User: The target is a DUF3862 domain-containing protein from Lactiplantibacillus, possibly just one domain of it.

Target sequence: MKKITTLTAVLLAGLTLTACSSTSSSSSSSSKASTNKQSSSSAKTTTGISLANYKQIQVALPNNGTATTETKVKEMFGKPDQSTKTSISGLDKEATQYTWTNVDQSLSGATVTASFYGGKAVAKGYSNASLTPNDKLTTATLNGIKEGDTLSSVEAKLGAPNAESISGSGVLSAQIINYTSIKGKSGASVSFTFTHNRLVTTTKTSFN

Starting 68-residue minibinder: DEEEDEEESELGELLRELLIIFFIFLRLNPNANPSSFFRAIFSSIKESGKYPPGFLEFLREFFEKFLQ

What is the site like?

Advisor: It spans target strands bearing Tyr117, Ser165, Ile176 and Thr195, loops around Pro62, Leu91 and Leu172, and the N-terminal helix. All structures and outcomes here are computed predictions, with no lab measurement behind them.

User: If we make F23L/F25W/A40P in the binder, do we lose predicted affinity?

Advisor: Phe23 and Phe25, in helix 1, touch target Val10/Leu11 and the Ile176 patch respectively, while Ala40's backbone, in helix 2, hydrogen-bonds to target Thr195. Yes, predicted affinity falls. No reliable pose emerges; proline may disrupt the helix, but no swap is isolated.

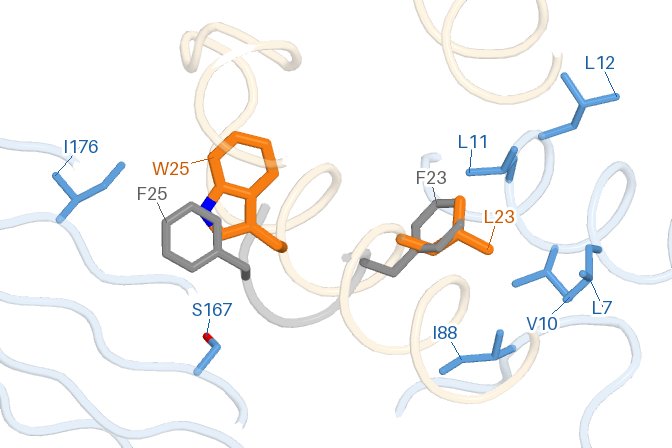
F25W and F23L are overlaid on the earlier pose near target Leu11 and Ile176, with old side chains gray, new ones orange and target residues blue. Here and below, any dashes link polar atoms that lie close in one sampled model; a bond that most other predictions lack is treated as absent in the text.

User: Is the N29I variant a weaker or stronger partner in the model?

Advisor: Loop residue Asn29 hydrogen-bonds to target Ser165 and touches Ile176. Weaker, it appears from the prediction. The pose becomes uncertain, perhaps because isoleucine's side chain cannot hydrogen-bond.

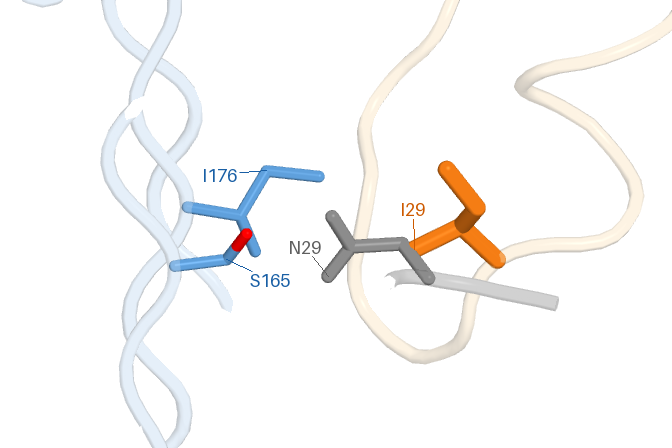
N29I is overlaid on the earlier pose beside target Ser165 and Ile176.

User: Report the expected binding outcome of I20K/K50L.

Advisor: Ile20, in helix 1, nestles against target Pro62, Leu91 and Tyr117; the binder's loop residue Lys50 has no lasting contact. Binding is expected to be impaired. There is no dependable pose, plausibly because a charge enters a greasy pocket.

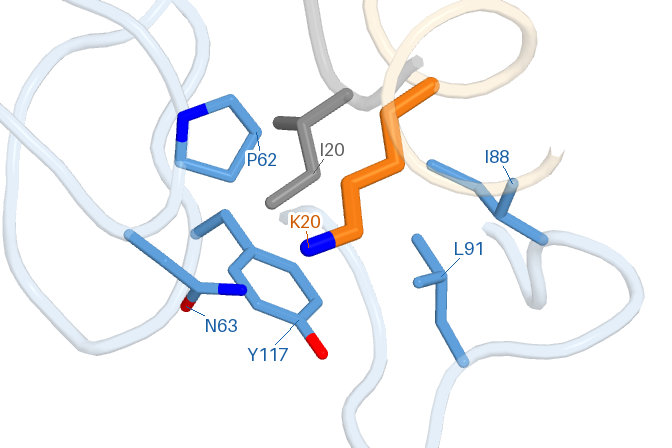
I20K is shown with target Pro62, Leu91 and Tyr117.

User: Say whether E8F/L19Y hurts or helps modelled binding.

Advisor: Both helix 1 residues start without steady contacts. Neither: modelled binding is about the same. The pose shifts, and Tyr19 reaches target Ile88, Leu91 and Ser89's backbone, for no evident benefit. The starting design remains the current lead.

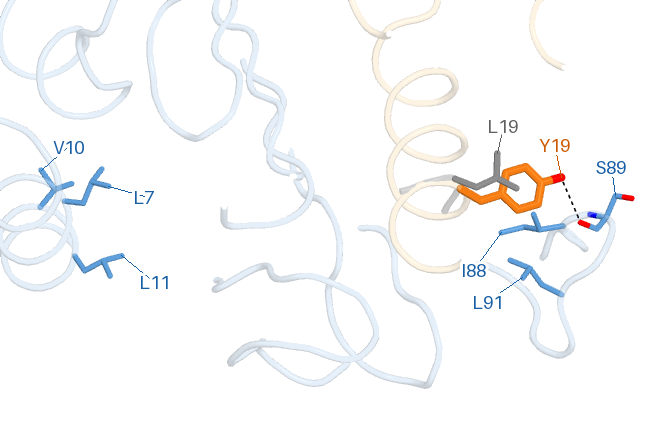
L19Y is shown with target Ile88, Ser89 and Leu91.

User: Good or bad for predicted binding: R16L?

Advisor: Arg16, in helix 1, touches target Leu91 and forms a salt bridge with Asp92. Neither good nor bad, by prediction, so it is not kept. Leu16 meets target Leu7 and Leu91, which may offset the lost bridge.

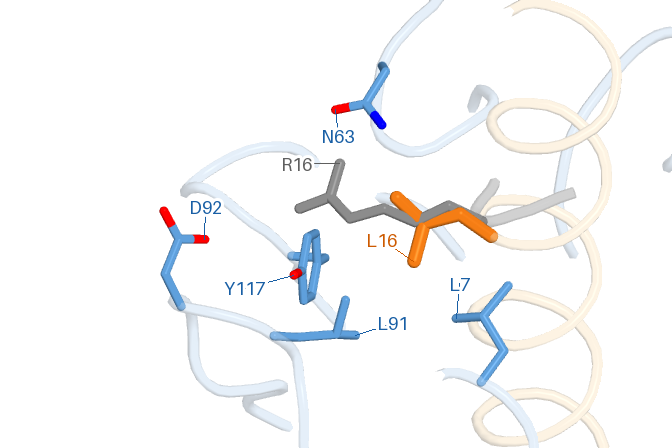
R16L is shown with target Leu7, Leu91 and Asp92.

User: Does I20V tend to improve or spoil computed binding?

Advisor: This trims the isoleucine against target Pro62, Leu91 and Tyr117. It tends to improve computed binding, and becomes the current lead. Val20 trades target Leu91 for Ile88 as the pose shifts, suggesting that a smaller side chain seats the helix better.

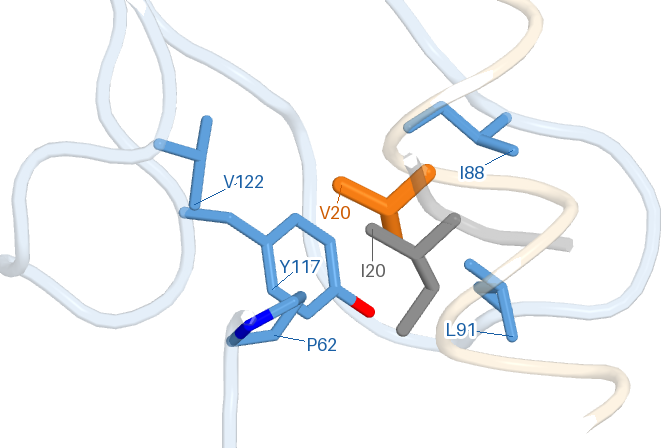
I20V is shown with target Pro62, Ile88 and Tyr117.

User: If we make D5P/L19M, do we lose predicted affinity?

Advisor: In helix 1, Asp5 has no regular partner, and Leu19 now grazes target Ile88, Ser89 and Leu91. Yes, predicted affinity falls. Met19 turns to target Leu11 and Leu15, and Val20 loses target Ile88. Either that rearrangement or a helical proline could be responsible.

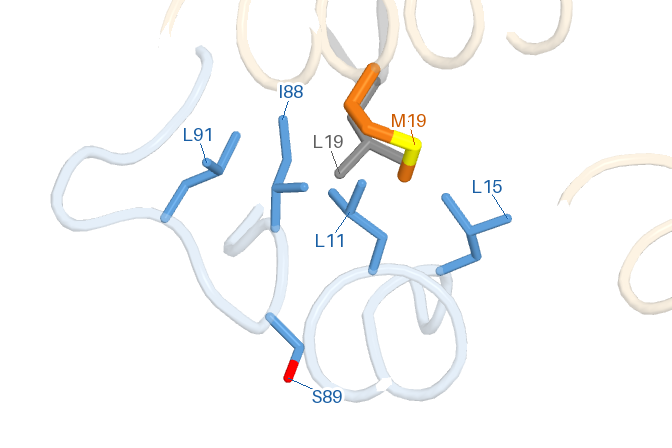
L19M is shown with target Leu11, Leu15 and Ile88.

User: Is E17D/F66R a weaker or stronger partner in the model?

Advisor: Glu17, in helix 1, touches target Leu61 and Pro62 and bonds to Asn63's backbone; the binder's Phe66, in helix 3, lacks steady contacts. Stronger, the model suggests, so both swaps carry forward. Asp17 adds a hydrogen bond to target Asn63's side chain, while Arg66 finds no partner. The shorter acid may fit this loop better, though it is not tested alone.

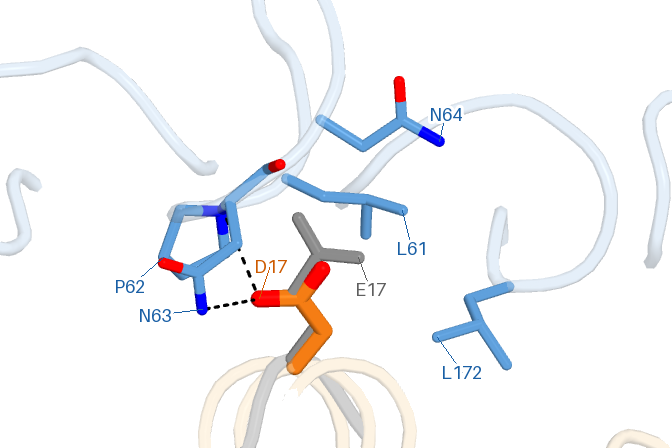
E17D is shown near target Leu61, Pro62 and Asn63, with the old binder overlaid on the new pose.

User: Report the expected outcome of E13S/D17L/F25N against the current lead.

Advisor: Glu13 and Asp17 both engage target Asn63, and Phe25 covers target Ala174 and Ile176. Binding is expected to be greatly impaired. No trustworthy pose remains, possibly because helix 1 loses polar and hydrophobic anchors together.

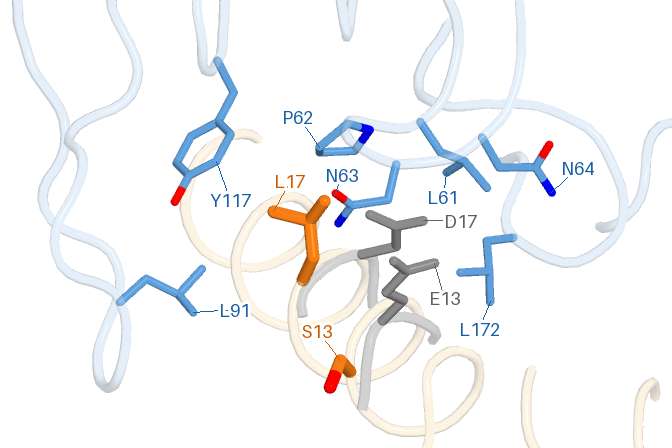
D17L and E13S are overlaid on the earlier pose near target Pro62 and Asn63.

User: Say whether L28N hurts or helps modelled binding.

Advisor: Leu28, ending helix 1, rests on target Thr113. Neither, in the model, so the current lead stands. Asn28 only brushes target Gln97 and nearby residues, suggesting that the leucine contributes little.

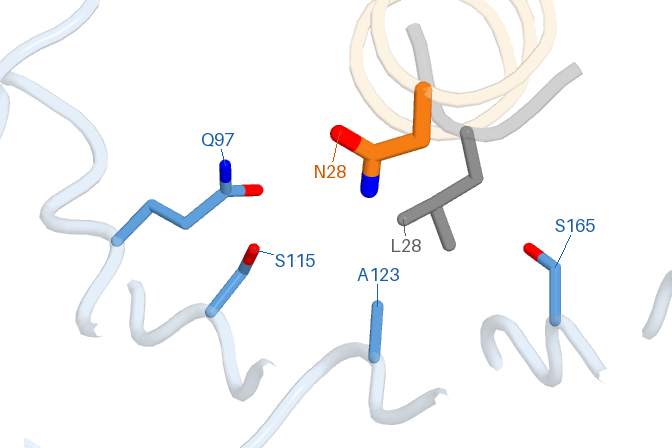
L28N is shown near target Gln97 and Ser115, with the old binder overlaid on the new pose.

User: Good or bad for predicted binding: R16E/L28N/F37I?

Advisor: Arg16 touches target Leu91, Leu28 target Thr113, and Phe37, in helix 2, target Ala174. Good, by prediction; all three join the current lead. Glu16 hydrogen-bonds to target Asn63 and Tyr117, Asn28 bonds to target Gln97, and Ile37 skims target Thr193 and Thr195. The new bonds may help, but since L28N alone is neutral, the gain probably needs at least one other swap.

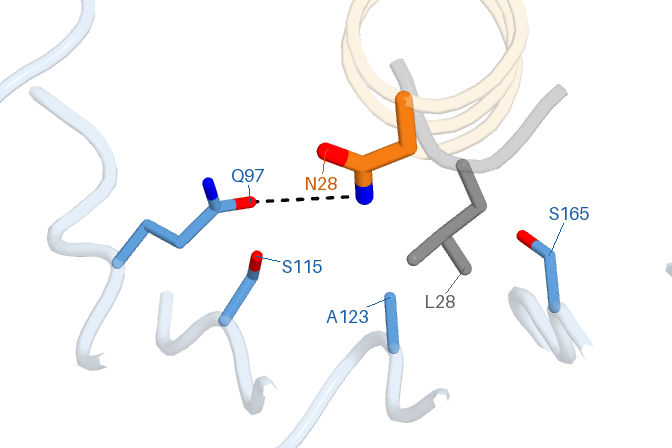
L28N appears with target Gln97 and Ser165, with the old binder overlaid on the new pose.

User: Does V20Y/R27H tend to improve or spoil computed binding?

Advisor: Val20 sits among target Pro62, Ile88, Tyr117 and Val122; farther along the binder's helix, Arg27 hydrogen-bonds to target Thr86. It tends to spoil computed binding. Tyr20 bonds to target Lys93's backbone, but His27 loses target Thr86. That loss or crowding by the tyrosine could explain it.

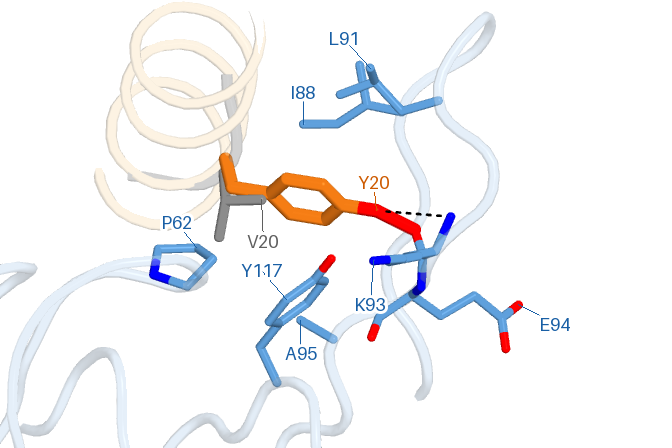
V20Y is shown with target Pro62, Lys93 and Tyr117.

User: If we make I21N/R27N/N29S, do we lose predicted affinity?

Advisor: Ile21, in helix 1, lies against target Leu61, Ser167 and Gly168, while binder Arg27 and Asn29 bond to target Thr86 and Ser165. Yes, predicted affinity falls. In a shifted pose, Asn21 bonds to target Ser167 and nearby backbone, but Asn27 and Ser29 hardly reach their partners. The new bonds may not repay those lost.

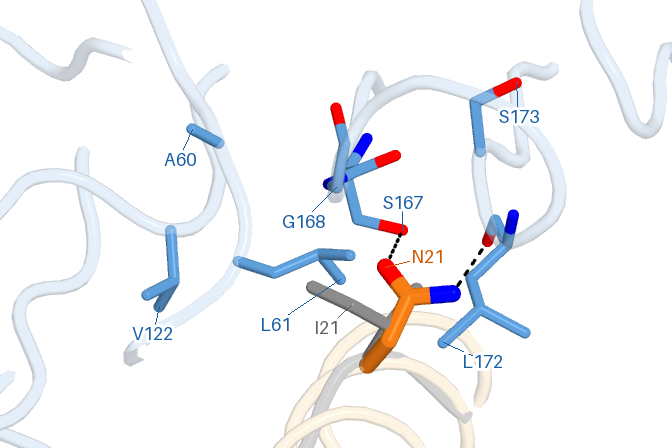
I21N is shown with target Leu61, Ser167 and Gly168.

User: Is A32I/S36D/I41M a weaker or stronger partner in the model?

Advisor: Loop residue Ala32 and helix 2's Ser36 lack steady contacts; Ile41 touches target Thr195. Stronger, it appears from the prediction, making this the current lead. Ile32 reaches target Ile176, Met41 keeps target Thr195, and Asp36 stays free. Added hydrophobic packing is a plausible, unisolated cause.

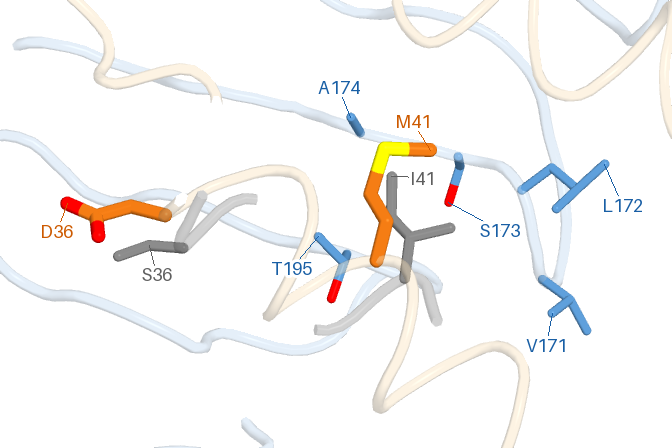
I41M and S36D are shown with target Leu172, Ala174 and Thr195.

User: Report the expected binding outcome of D17T/N29H/S48V.

Advisor: Asp17 bonds to target Asn63, Asn29 bonds to target Ser165, and Ser48, in helix 2, touches target Val171. Binding is expected to be greatly impaired. His29 and Val48 keep those partners, but Thr17 loses the bonds to target Asn63, and helix 2 sheds contacts as the pose shifts. Both losses may contribute.

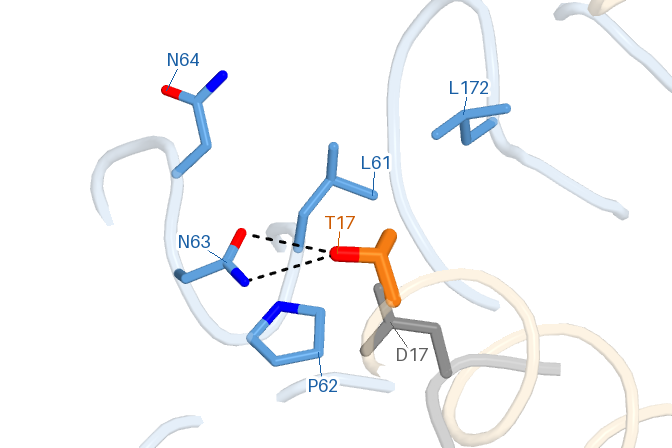
D17T is shown with target Leu61, Pro62 and Asn63.

User: Which design comes out best overall?

Advisor: The one carrying R16E/E17D/I20V/L28N/A32I/S36D/F37I/I41M/F66R. It is predicted to bind far better than the start, with a confidently modelled interface.

Final sequence: DEEEDEEESELGELLEDLLVIFFIFLRNNPNINPSDIFRAMFSSIKESGKYPPGFLEFLREFFEKRLQ

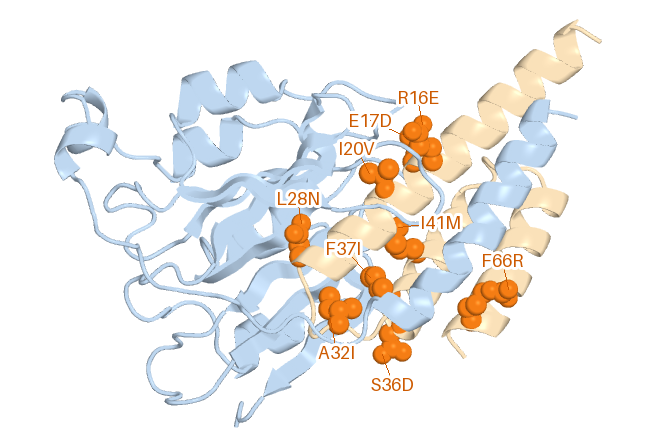
The final complex shows the target in pale blue, the binder in pale orange and the changed side chains as orange spheres.

User: What does this target want from a binder?

Advisor: The predictions favor a hydrophobic face on helix 1, built from Val20, Ile21, Phe23, Ile24 and Phe25. The clearest preference is a small nonpolar residue at position 20, against target Pro62 and Tyr117.

Around that face, they favor polar partners: Glu16 and Asp17 for target Asn63, Asn29 for target Ser165, and a long Arg27 reaching target Thr86. The binder's Ile32, Met41 and Ile45 extend the packing over target Ile176, Thr195 and Val171/Leu172, while binder position 28 tolerates leucine or asparagine.

They disfavor isoleucine at binder position 29. Less certainly, because the swaps come in groups, they also disfavor charge or bulk at 20, losing the acid at 17, replacing Phe25, shortening Arg27, and putting proline in a helix.